The binder covers a surface of Type 1 glutamine amidotransferase made mostly of loops, with a helical stretch alongside. Acidic side chains are plentiful there, mixed with aromatic, nonpolar and a few basic groups. The binder is a helical miniprotein of 65 residues.

Target sequence: MKIDVLQHISFEKPAAISEWASDRGHELRIHKLYGRDPVPRPEGIQFLILLGGPMSANDKESWLEEERRLIRSVISRGTPVFGVCLGAQQIAKALGAAVTPGPKEVGWHPVQATSGTGSFIPDHLTAFHWHGEQFAIPDQAERLFSSAACRNQGFVFRQRVIGLQFHLETTPESVRLLLTHDGDYIDSSRYVQSAEEIENFPVPEENRVVLFHFLDDLVSHVS

Starting binder sequence: MAELTNDDLFAIFRRAFRDGQYDLDPKAKEAFKEFSGIDWDEATKQDPEEVKEELERRLEELFRQ

In silico complex, binder last:
């Protein structure tokens, strides 16, 4: 199928989501909002994916609000939605939940499952983090993951809208891109790893397995 | 893709000011001066709230034309 992806910055690409799409025979239609592509219209969207970015959902940019209107429209049409980091925060905010500052998390940290919505979700998962804001769980959504630094690491809404504060799509190349272009984000705070710790940690194979299960489950809801 | 666009740089520097991250690496400060015409260290010595608003205005003018 054709899947619409909103990319917010040049160096936060679909990564393992592209590998999944190729492997399953899906086509990604990438909207480069950082290159000033328009926010797409909700008509003809079968599955919407929102990637990360350095913006805040609370920034006063018209395209951020336009994106939230799109999210609400595709959700109201029953279209599956998957959001990562900023993308998850935009979904949460579109559904009326607050996005607020929290402890910065950068690098490889564990998250714990708080609800077993499928047998493919392990009790514990080490995943990639690159954020300083956090979302509240939207009304009628269920929390999926939590961590010591951030209680709200993931949610599911109506079985077809998933937001993850952390990254399962991470590849060695996507880590190198972040370190190259956004390495100044690394500081000495409690939940921030050094660039060396981040680069030398092997990307867990489990991240790809869990990611592909989430994406396949969402695809199963396309009408 | 090795090259950042003006919109990329705007987003990165806007986040740095929002978060109060003023101790940027010298290469980042040089890039900031090259694109904005503003010395980062001089700009961040002033009242952070007044500097933040003015720099966001300057970044908008320079990178989002």
């Amino acid at each position: 199928m054709k899947i619409d992806v909103l990319q917010h910055i040049s160096f936060e690409k679909p990564a393992a989501i592209s590998e999944w799409a190729s492997d399953r025979g899906h086509e990604l239609r990438i909207h480069k909002l950082y290159g000033r592509d328009p926010v797409p219209r909700p008509e003809g969207i079968q599955f919407l994916i929102l990637l990360g970015g350095p913006m805040s959902a609370n920034d006063k940019e018209s395209w951020l609000e336009e994106e939230r209107r799109l999210i609400r429209s595709v959700i109201s049409r029953g279209t599956p939605v998957f959001g990562v980091c900023l993308g998850a925060q935009q979904i949460a905010k579109a559904l009326g939940a607050a996005v607020t500052p929290g402890p910065k998390e950068v690098g490889w940290h564990p998250v714990q499952a708080t609800s077993g919505t499928g047998s493919f979700i392990p009790d514990h998962l080490t995943a990639f983090h690159w954020h300083g804001e956090q979302f509240a769980i939207p009304d009628q959504a269920e929390r999926l993951f939590s961590s010591a630094a951030c209680r709200n690491q993931g949610f599911v809404f109506r079985q077809r809208v998933i937001g993850l504060q952390f990254h399962l799509e991470t590849t060695p190349e996507s880590v190198r891109l972040l370190l190259t272009h956004d390495g100044d984000y690394i500081d000495s705070s409690r939940y921030v790893q050094s660039a060396e710790e981040i680069e030398n940690f092997p990307v867990p194979e489990e991240n790809r397995v869990v990611l592909f299960h989430f994406l396949d489950d969402l695809v199963s809801h396309v009408s | 893709m090795a090259e950042l666009t003006n919109d990329d740089l705007f987003a990165i520097f806007r986040r740095a000011f929002r978060d109060g991250q003023y101790d940027l690496d010298p290469k980042a400060k040089e890039a900031f001066k090259e694109f904005s015409g503003i010395d980062w260290d001089e700009a961040t010595k002033q009242d952070p709230e007044e500097v933040k608003e003015e720099l966001e205005r300057r970044l908008e003018e320079l990178f989002r034309q």

Effects on binding are predicted here from computed structures, and neither the structures nor the effects are measured. Every mutation is in the binder and is made on the running best, initially the starting design.

## Mutant 1: positions 12 and 15

Ile12→Asn and Arg15→Ile both alter helix 1. Ile12 rests against target Phe11, while Arg15 lies against target Pro54 and Tyr185 and forms a salt bridge with Asp182. The pair is predicted to diminish binding greatly. No reliable bound arrangement emerges, so the explanation is an inference: one mutation makes a nonpolar contact polar, and the other removes a charge pair.

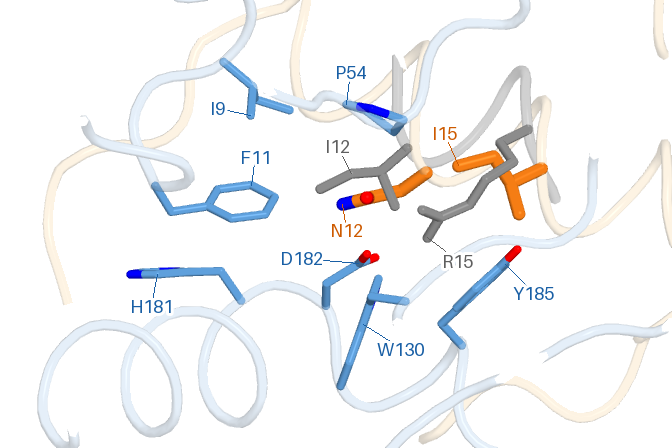
Arg15→Ile and Ile12→Asn overlaid on the earlier pose near target Phe11, Pro54, Asp182 and Tyr185, with old side chains gray, new ones orange and target residues blue. Here and below, any dashes link polar atoms that lie close in one sampled model; a bond that most other predictions lack is treated as absent in the text.

## Mutant 2: positions 18 and 64

Arg18→Leu replaces a helix 1 residue that hydrogen-bonds to the backbone of target Pro54, touches Ser56 and pairs with Asp59. Arg64→Tyr, in helix 4, replaces a salt-bridge partner of target Glu61. Predicted binding diminishes sharply, and the binder cannot be placed with confidence. Withdrawing two positive charges from an acidic loop is a plausible cause, though their shares cannot be separated.

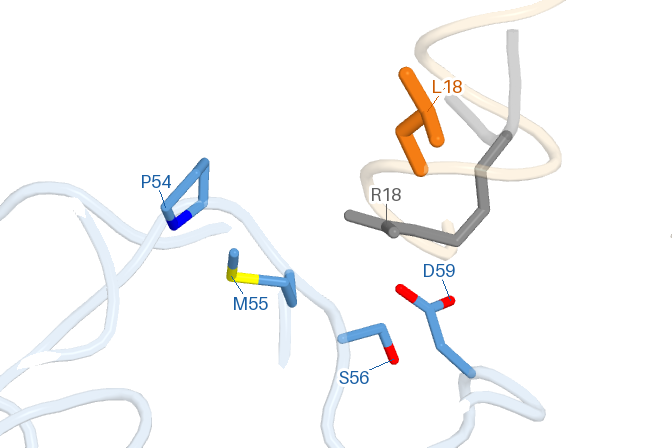
Arg18→Leu beside target Pro54, Met55, Ser56 and Asp59.

## Mutant 3: position 15

Arg15→Ala cuts back to a methyl group the side chain that meets target Pro54, Tyr185 and Asp182. This single mutation is predicted to diminish binding. The mutant's position on the target is uncertain, but the result suggests that Arg15 contributes in its own right, through packing, charge or both.

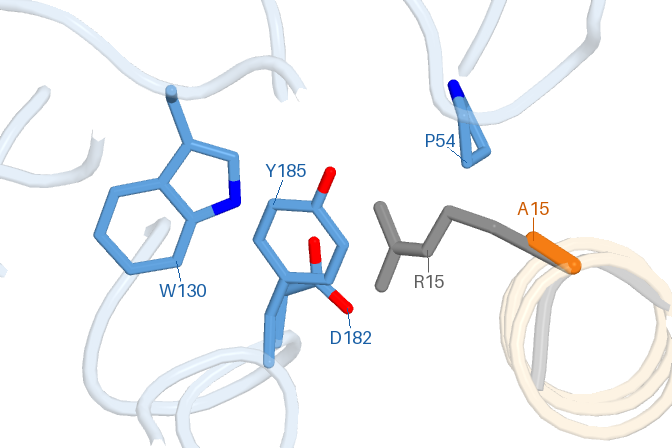
Arg15→Ala overlaid on the earlier pose, with target Pro54, Trp130, Asp182 and Tyr185.

## Mutant 4: position 25

Asp25→Ser changes a binder loop residue whose carboxylate sits close to that of target Asp184. A large boost in binding is predicted, and this mutant becomes the running best. Ser25 hydrogen-bonds to Asp184 through both its backbone and its side chain. The gain probably comes from exchanging a repelling charge for a small, neutral hydrogen-bond donor.

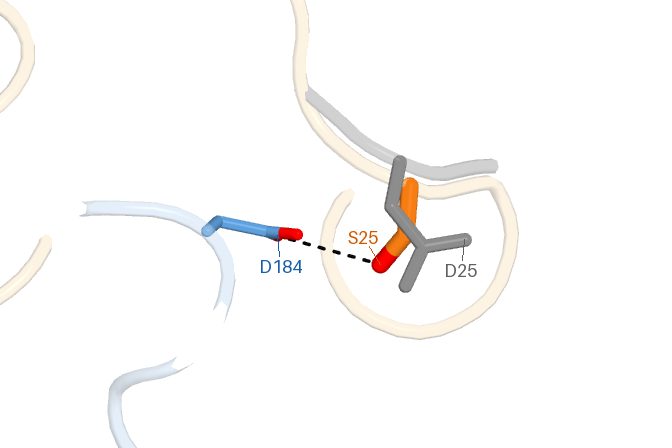
Asp25→Ser next to target Asp184.

## Mutant 5: positions 4 and 60

Leu4→Ile affects the binder's opening loop, where leucine touches target Phe11 and His181. Glu60→Asp shortens a helix 4 residue that only grazes target Arg36. Together they are predicted to diminish binding, and neither is kept. Ile4 retains His181 but loses Phe11, and Asp60 makes no lasting contact. Poorer packing against the aromatic ring may be responsible, although neither mutation is tested alone.

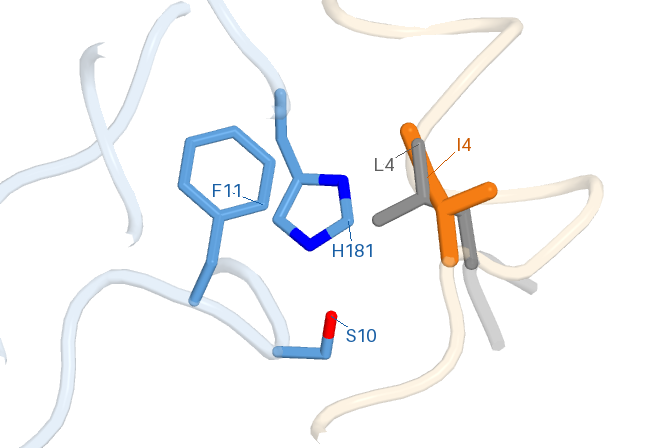
Leu4→Ile with target Ser10, Phe11 and His181.

## Mutant 6: positions 11 and 14

In helix 1, Ala11→Phe enlarges a residue lying against target Met55, and Arg14→Asn replaces one that now forms salt bridges with target Asp59 and Glu61. Binding is predicted to diminish steeply. With no dependable model of the complex, crowding by the new ring and loss of the charge pairs both remain possible causes.

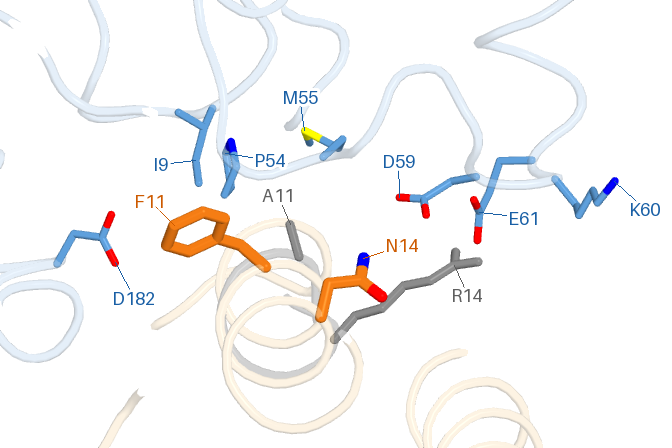
Ala11→Phe and Arg14→Asn overlaid on the earlier pose, near target Met55, Asp59 and Glu61.

## Mutant 7: positions 14 and 15

Arg14→Gln and Arg15→Leu neutralize adjacent residues, the first paired with target Asp59 and Glu61, the second with target Asp182. The prediction is for greatly diminished binding, with no well-defined placement of the binder. Mutant 3 makes the loss of Arg15 a likely contributor, while the part played by position 14 is unresolved.

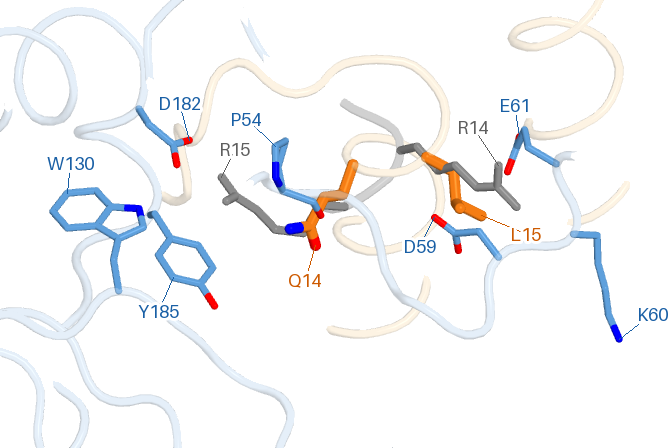
Arg14→Gln and Arg15→Leu overlaid on the earlier pose, near target Asp59, Glu61, Asp182 and Tyr185.

## Mutant 8: positions 14 and 63

Arg14→Val replaces the partner of target Asp59 and Glu61, and Phe63→Arg replaces a helix 4 ring resting on target Arg36. The combination is predicted to boost binding, so both mutations join Ser25 in the running best. Val14 has no persistent target contact, and Arg63 lies against Arg36 despite their like charges. These contacts do not explain the gain, but the Arg14 salt bridges appear dispensable in this setting.

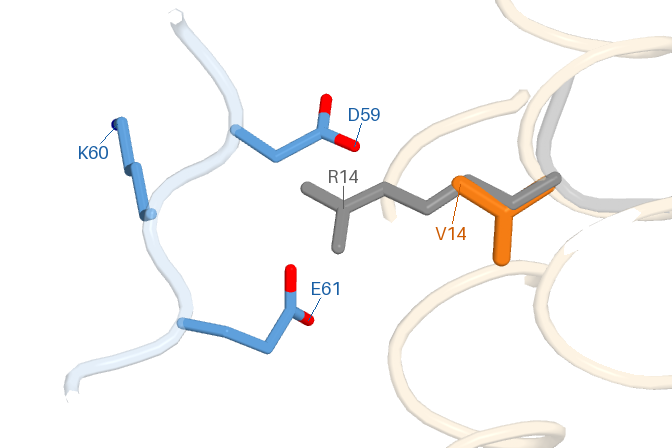
Arg14→Val with target Asp59, Lys60 and Glu61.

## Mutant 9: positions 28 and 56

Ala28→Arg lengthens a helix 2 residue that just brushes target Asp184. Glu56→Arg reverses a helix 4 charge close to target Glu61. Predicted binding receives a boost, and both mutations are carried forward. Arg28 reaches the backbone of target His181 with a hydrogen bond. Arg56 forms a salt bridge with Glu61, which binder Phe10 now also touches. Turning repulsion into attraction is a likely benefit, though the new hydrogen bond may share the credit.

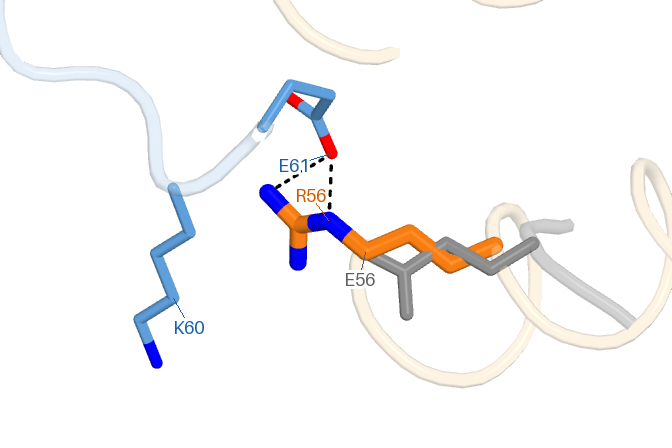
Glu56→Arg beside target Lys60 and Glu61.

## Mutant 10: position 18

Arg18→Tyr puts an aromatic ring where arginine engages the target's Pro54 backbone, Ser56 and Asp59. The exchange is predicted to diminish binding. Tyr18 touches target Ser56 and Glu133 but makes neither the backbone hydrogen bond nor the salt bridge. Its packing apparently falls short of replacing them, even with a new hydrogen bond from binder Gln21 to the backbone of target Asp184.

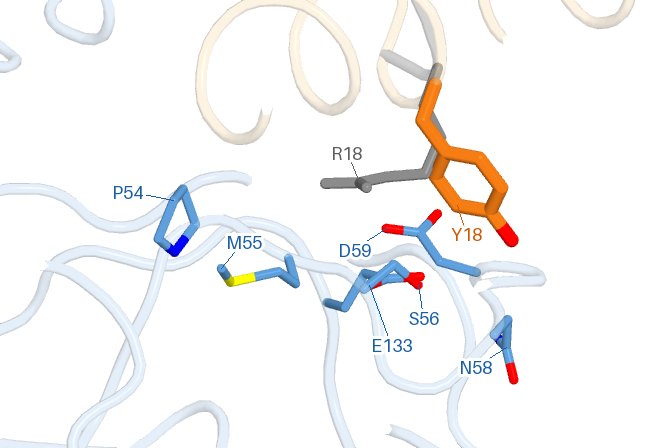
Arg18→Tyr among target Pro54, Ser56, Asp59 and Glu133.

## Mutant 11: positions 18 and 24

Arg18→Lys changes the basic group facing target Pro54, Ser56 and Asp59, while Leu24→Phe enlarges a loop residue lying on target Asp184. Predicted binding is essentially unchanged, and the running best stands. Lys18 keeps only the Ser56 contact, Phe24 stays on Asp184, and binder Gln21 hydrogen-bonds to that aspartate's backbone. The retained positive charge or the larger residue at 24 may offset the lost bonds.

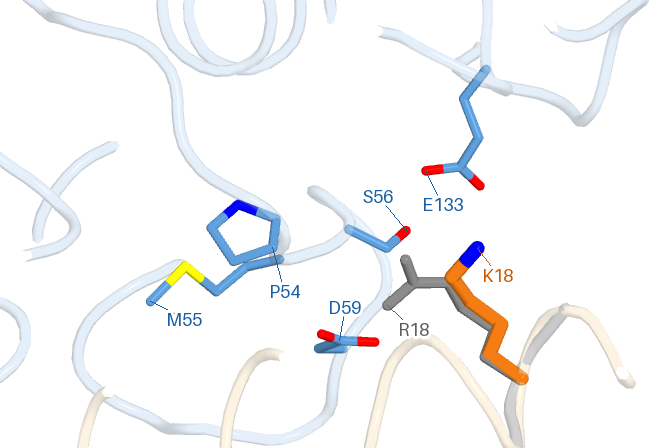
Arg18→Lys among target Pro54, Ser56, Asp59 and Glu133.

## Mutant 12: positions 10 and 15

Phe10→Lys places a charge where helix 1 touches target Glu61. Arg15→Tyr substitutes a ring for the side chain contacting target Pro54, Tyr185 and Asp182. This mutant is predicted to diminish binding severely, and its bound geometry is unresolved. Tyrosine cannot form the Asp182 salt bridge, which offers one explanation, but Lys10 may carry a cost too.

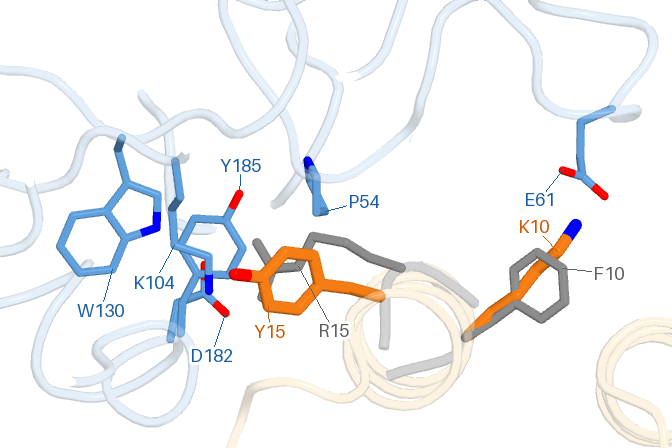
Arg15→Tyr and Phe10→Lys overlaid on the earlier pose, near target Pro54, Glu61, Asp182 and Tyr185.

## Mutant 13: positions 12 and 15

Ile12→Tyr adds bulk at the contact with target Phe11, and Arg15→Lys conserves the charge beside target Pro54, Tyr185 and Asp182. Modelled binding diminishes greatly. Lys15 keeps all of arginine's partners, including the salt bridge. Tyr12, however, leaves Phe11 and hydrogen-bonds to target Asp184, while binder Ser25 loses a hydrogen bond to that residue. This points toward position 12, without establishing that lysine is an equal substitute at 15.

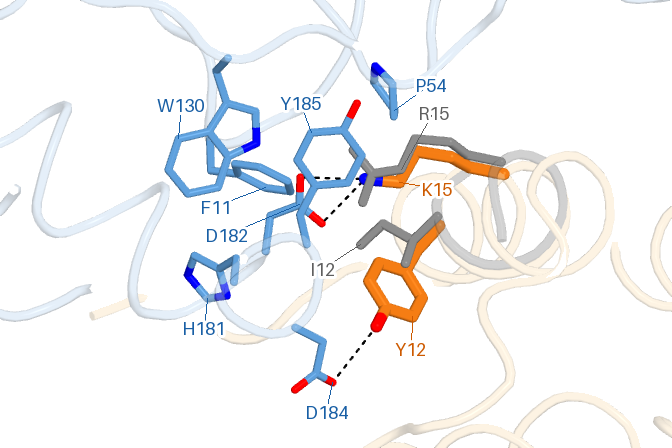
Arg15→Lys and Ile12→Tyr with target Phe11, Pro54, Asp182, Asp184 and Tyr185.

## Mutant 14: positions 12 and 56

Ile12→Trp and Arg56→Tyr bring aromatic rings to the contact with target Phe11 and the salt bridge with target Glu61, respectively. They are predicted to diminish binding by a wide margin. Trp12 meets target Asp182 and Asp184 instead of Phe11, and Tyr56 touches Glu61 without a charge to pair with it. Both losses plausibly matter, and new contacts from binder Gln21 to target Asp184 and Tyr185 seem insufficient to repay them.

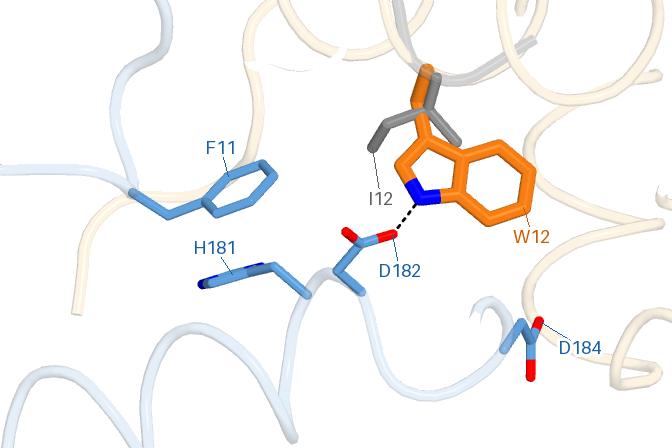
Ile12→Trp with target Phe11, His181, Asp182 and Asp184.

## Mutant 15: positions 24 and 63

Leu24→Arg adds a positive charge at the contact with target Asp184, and Arg63→His replaces the like charge lying against target Arg36. Little change in binding is predicted, so neither is adopted. Arg24 touches Asp184 without forming a salt bridge, His63 hydrogen-bonds to Arg36, and binder Ser25 loses a hydrogen bond to Asp184. A gain at one site may cancel a loss at the other.

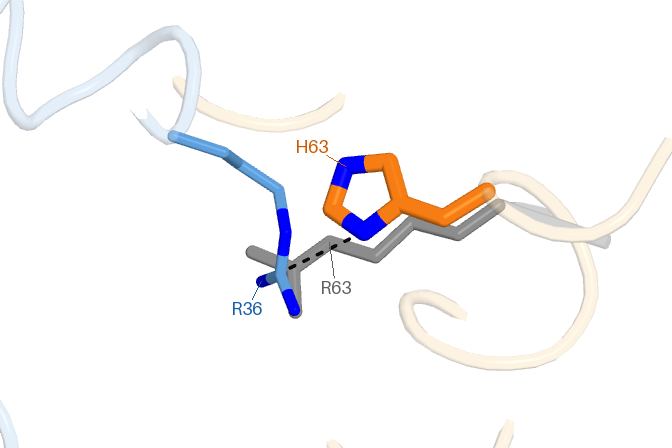
Arg63→His next to target Arg36.

## Mutant 16: positions 15 and 18

Arg15→Gln and Arg18→Tyr replace the salt-bridge partners of target Asp182 and Asp59, respectively. Greatly diminished binding is the predicted result. Gln15 still lies against target Pro54 and Tyr185, but Tyr18 scarcely reaches Asp59. Binder Tyr22 gains contact with target Asp184 and Tyr185 as binder Leu24 leaves Asp184. Packing alone seems unable to make up for removing both positive charges.

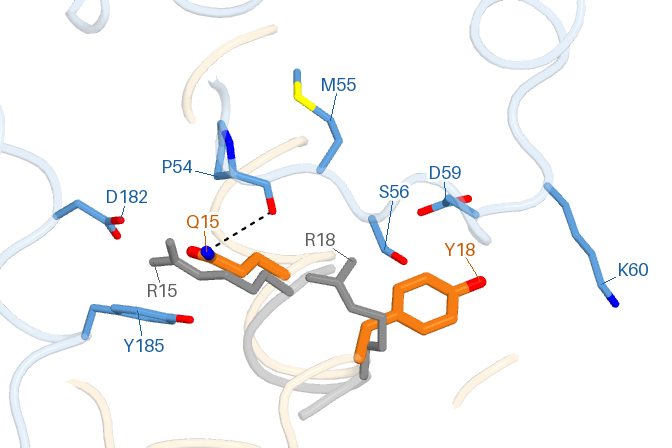
Arg15→Gln and Arg18→Tyr with target Pro54, Ser56, Asp59, Asp182 and Tyr185.

## Mutant 17: positions 4 and 8

Leu4→Ile reshapes the contact with target Phe11 and His181. Asp8→Glu extends a helix 1 residue that touches target Ile9 and hydrogen-bonds to the backbone and side chain of Ser10. Binding is predicted to stay about level, leaving the running best in place. Both new residues keep the old partners, Glu8 adds target Tyr34, and binder Asp7 settles against target Arg36. Preserved chemistry probably accounts for the tolerance, and here, unlike in mutant 5, isoleucine reaches Phe11.

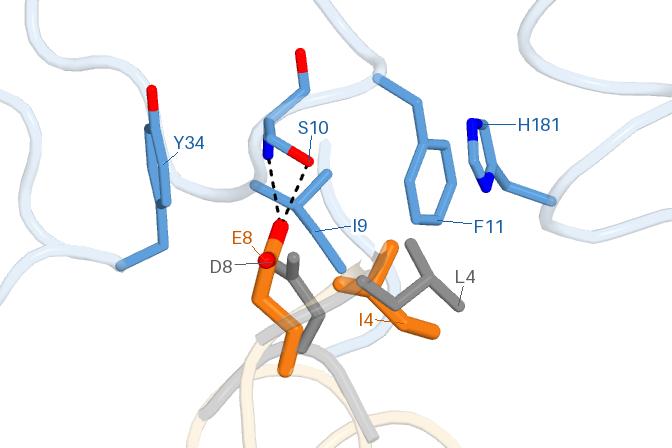
Asp8→Glu and Leu4→Ile with target Ile9, Ser10, Phe11, Tyr34 and His181.

## Mutant 18: positions 4 and 56

Leu4→Ser makes the residue against target Phe11 and His181 small and polar, and Arg56→Glu reverses the charge paired with target Glu61. The two are predicted to diminish binding. Ser4 hydrogen-bonds to His181 but leaves Phe11, while Glu56 faces a like charge. Binder Phe10 and Ala11 also lose touch with target Glu61 and Met55, respectively. Renewed repulsion and reduced packing are both reasonable causes.

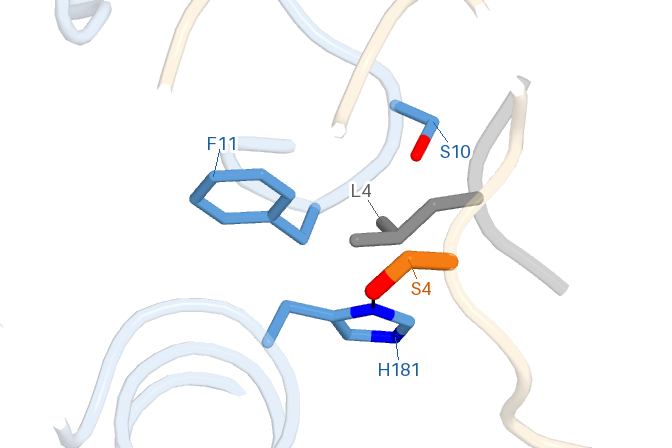
Leu4→Ser with target Ser10, Phe11 and His181.

## The resulting interface

The best design overall is mutant 9, which carries Arg14→Val, Asp25→Ser, Ala28→Arg, Glu56→Arg and Phe63→Arg. It is predicted to bind far better than the starting design, and its interface is modelled with confidence.

Final binder sequence: MAELTNDDLFAIFVRAFRDGQYDLSPKRKEAFKEFSGIDWDEATKQDPEEVKEELRRRLEELRRQ

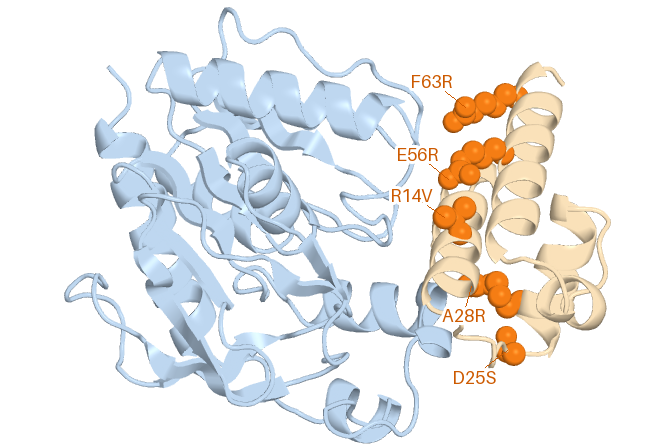
The whole final complex, with the target pale blue, the binder pale orange and side chains that differ from the start as orange spheres.

The predictions favor a binder whose first helix presents positive charge to the target's carboxylates. Arg15 pairs with target Asp182 while lying against Pro54 and Tyr185, and every mutant that replaces it fares worse. Arg18 joins a salt bridge with target Asp59 to a hydrogen bond with the Pro54 backbone, although lysine is tolerated there in company with binder Phe24.

Around these charges, the favored side chains are aliphatic and of modest size: Leu4 and Ile12 against target Phe11, and Ala11 against target Met55. An acidic residue at binder position 8 supplies hydrogen bonds to target Ser10. Beyond helix 1, the clearest preference is for serine at position 25, donating hydrogen bonds to target Asp184. Arg28 with Arg56, and Val14 with Arg63, are supported only as pairs.

The predictions argue against acidic binder residues facing target Asp184 or Glu61, and against neutral replacements at binder positions 15 and 18. With less certainty, because the evidence comes from double mutants, they also disfavor a bulky ring at 11, polar or large aromatic side chains at 12, and a small polar residue at 4.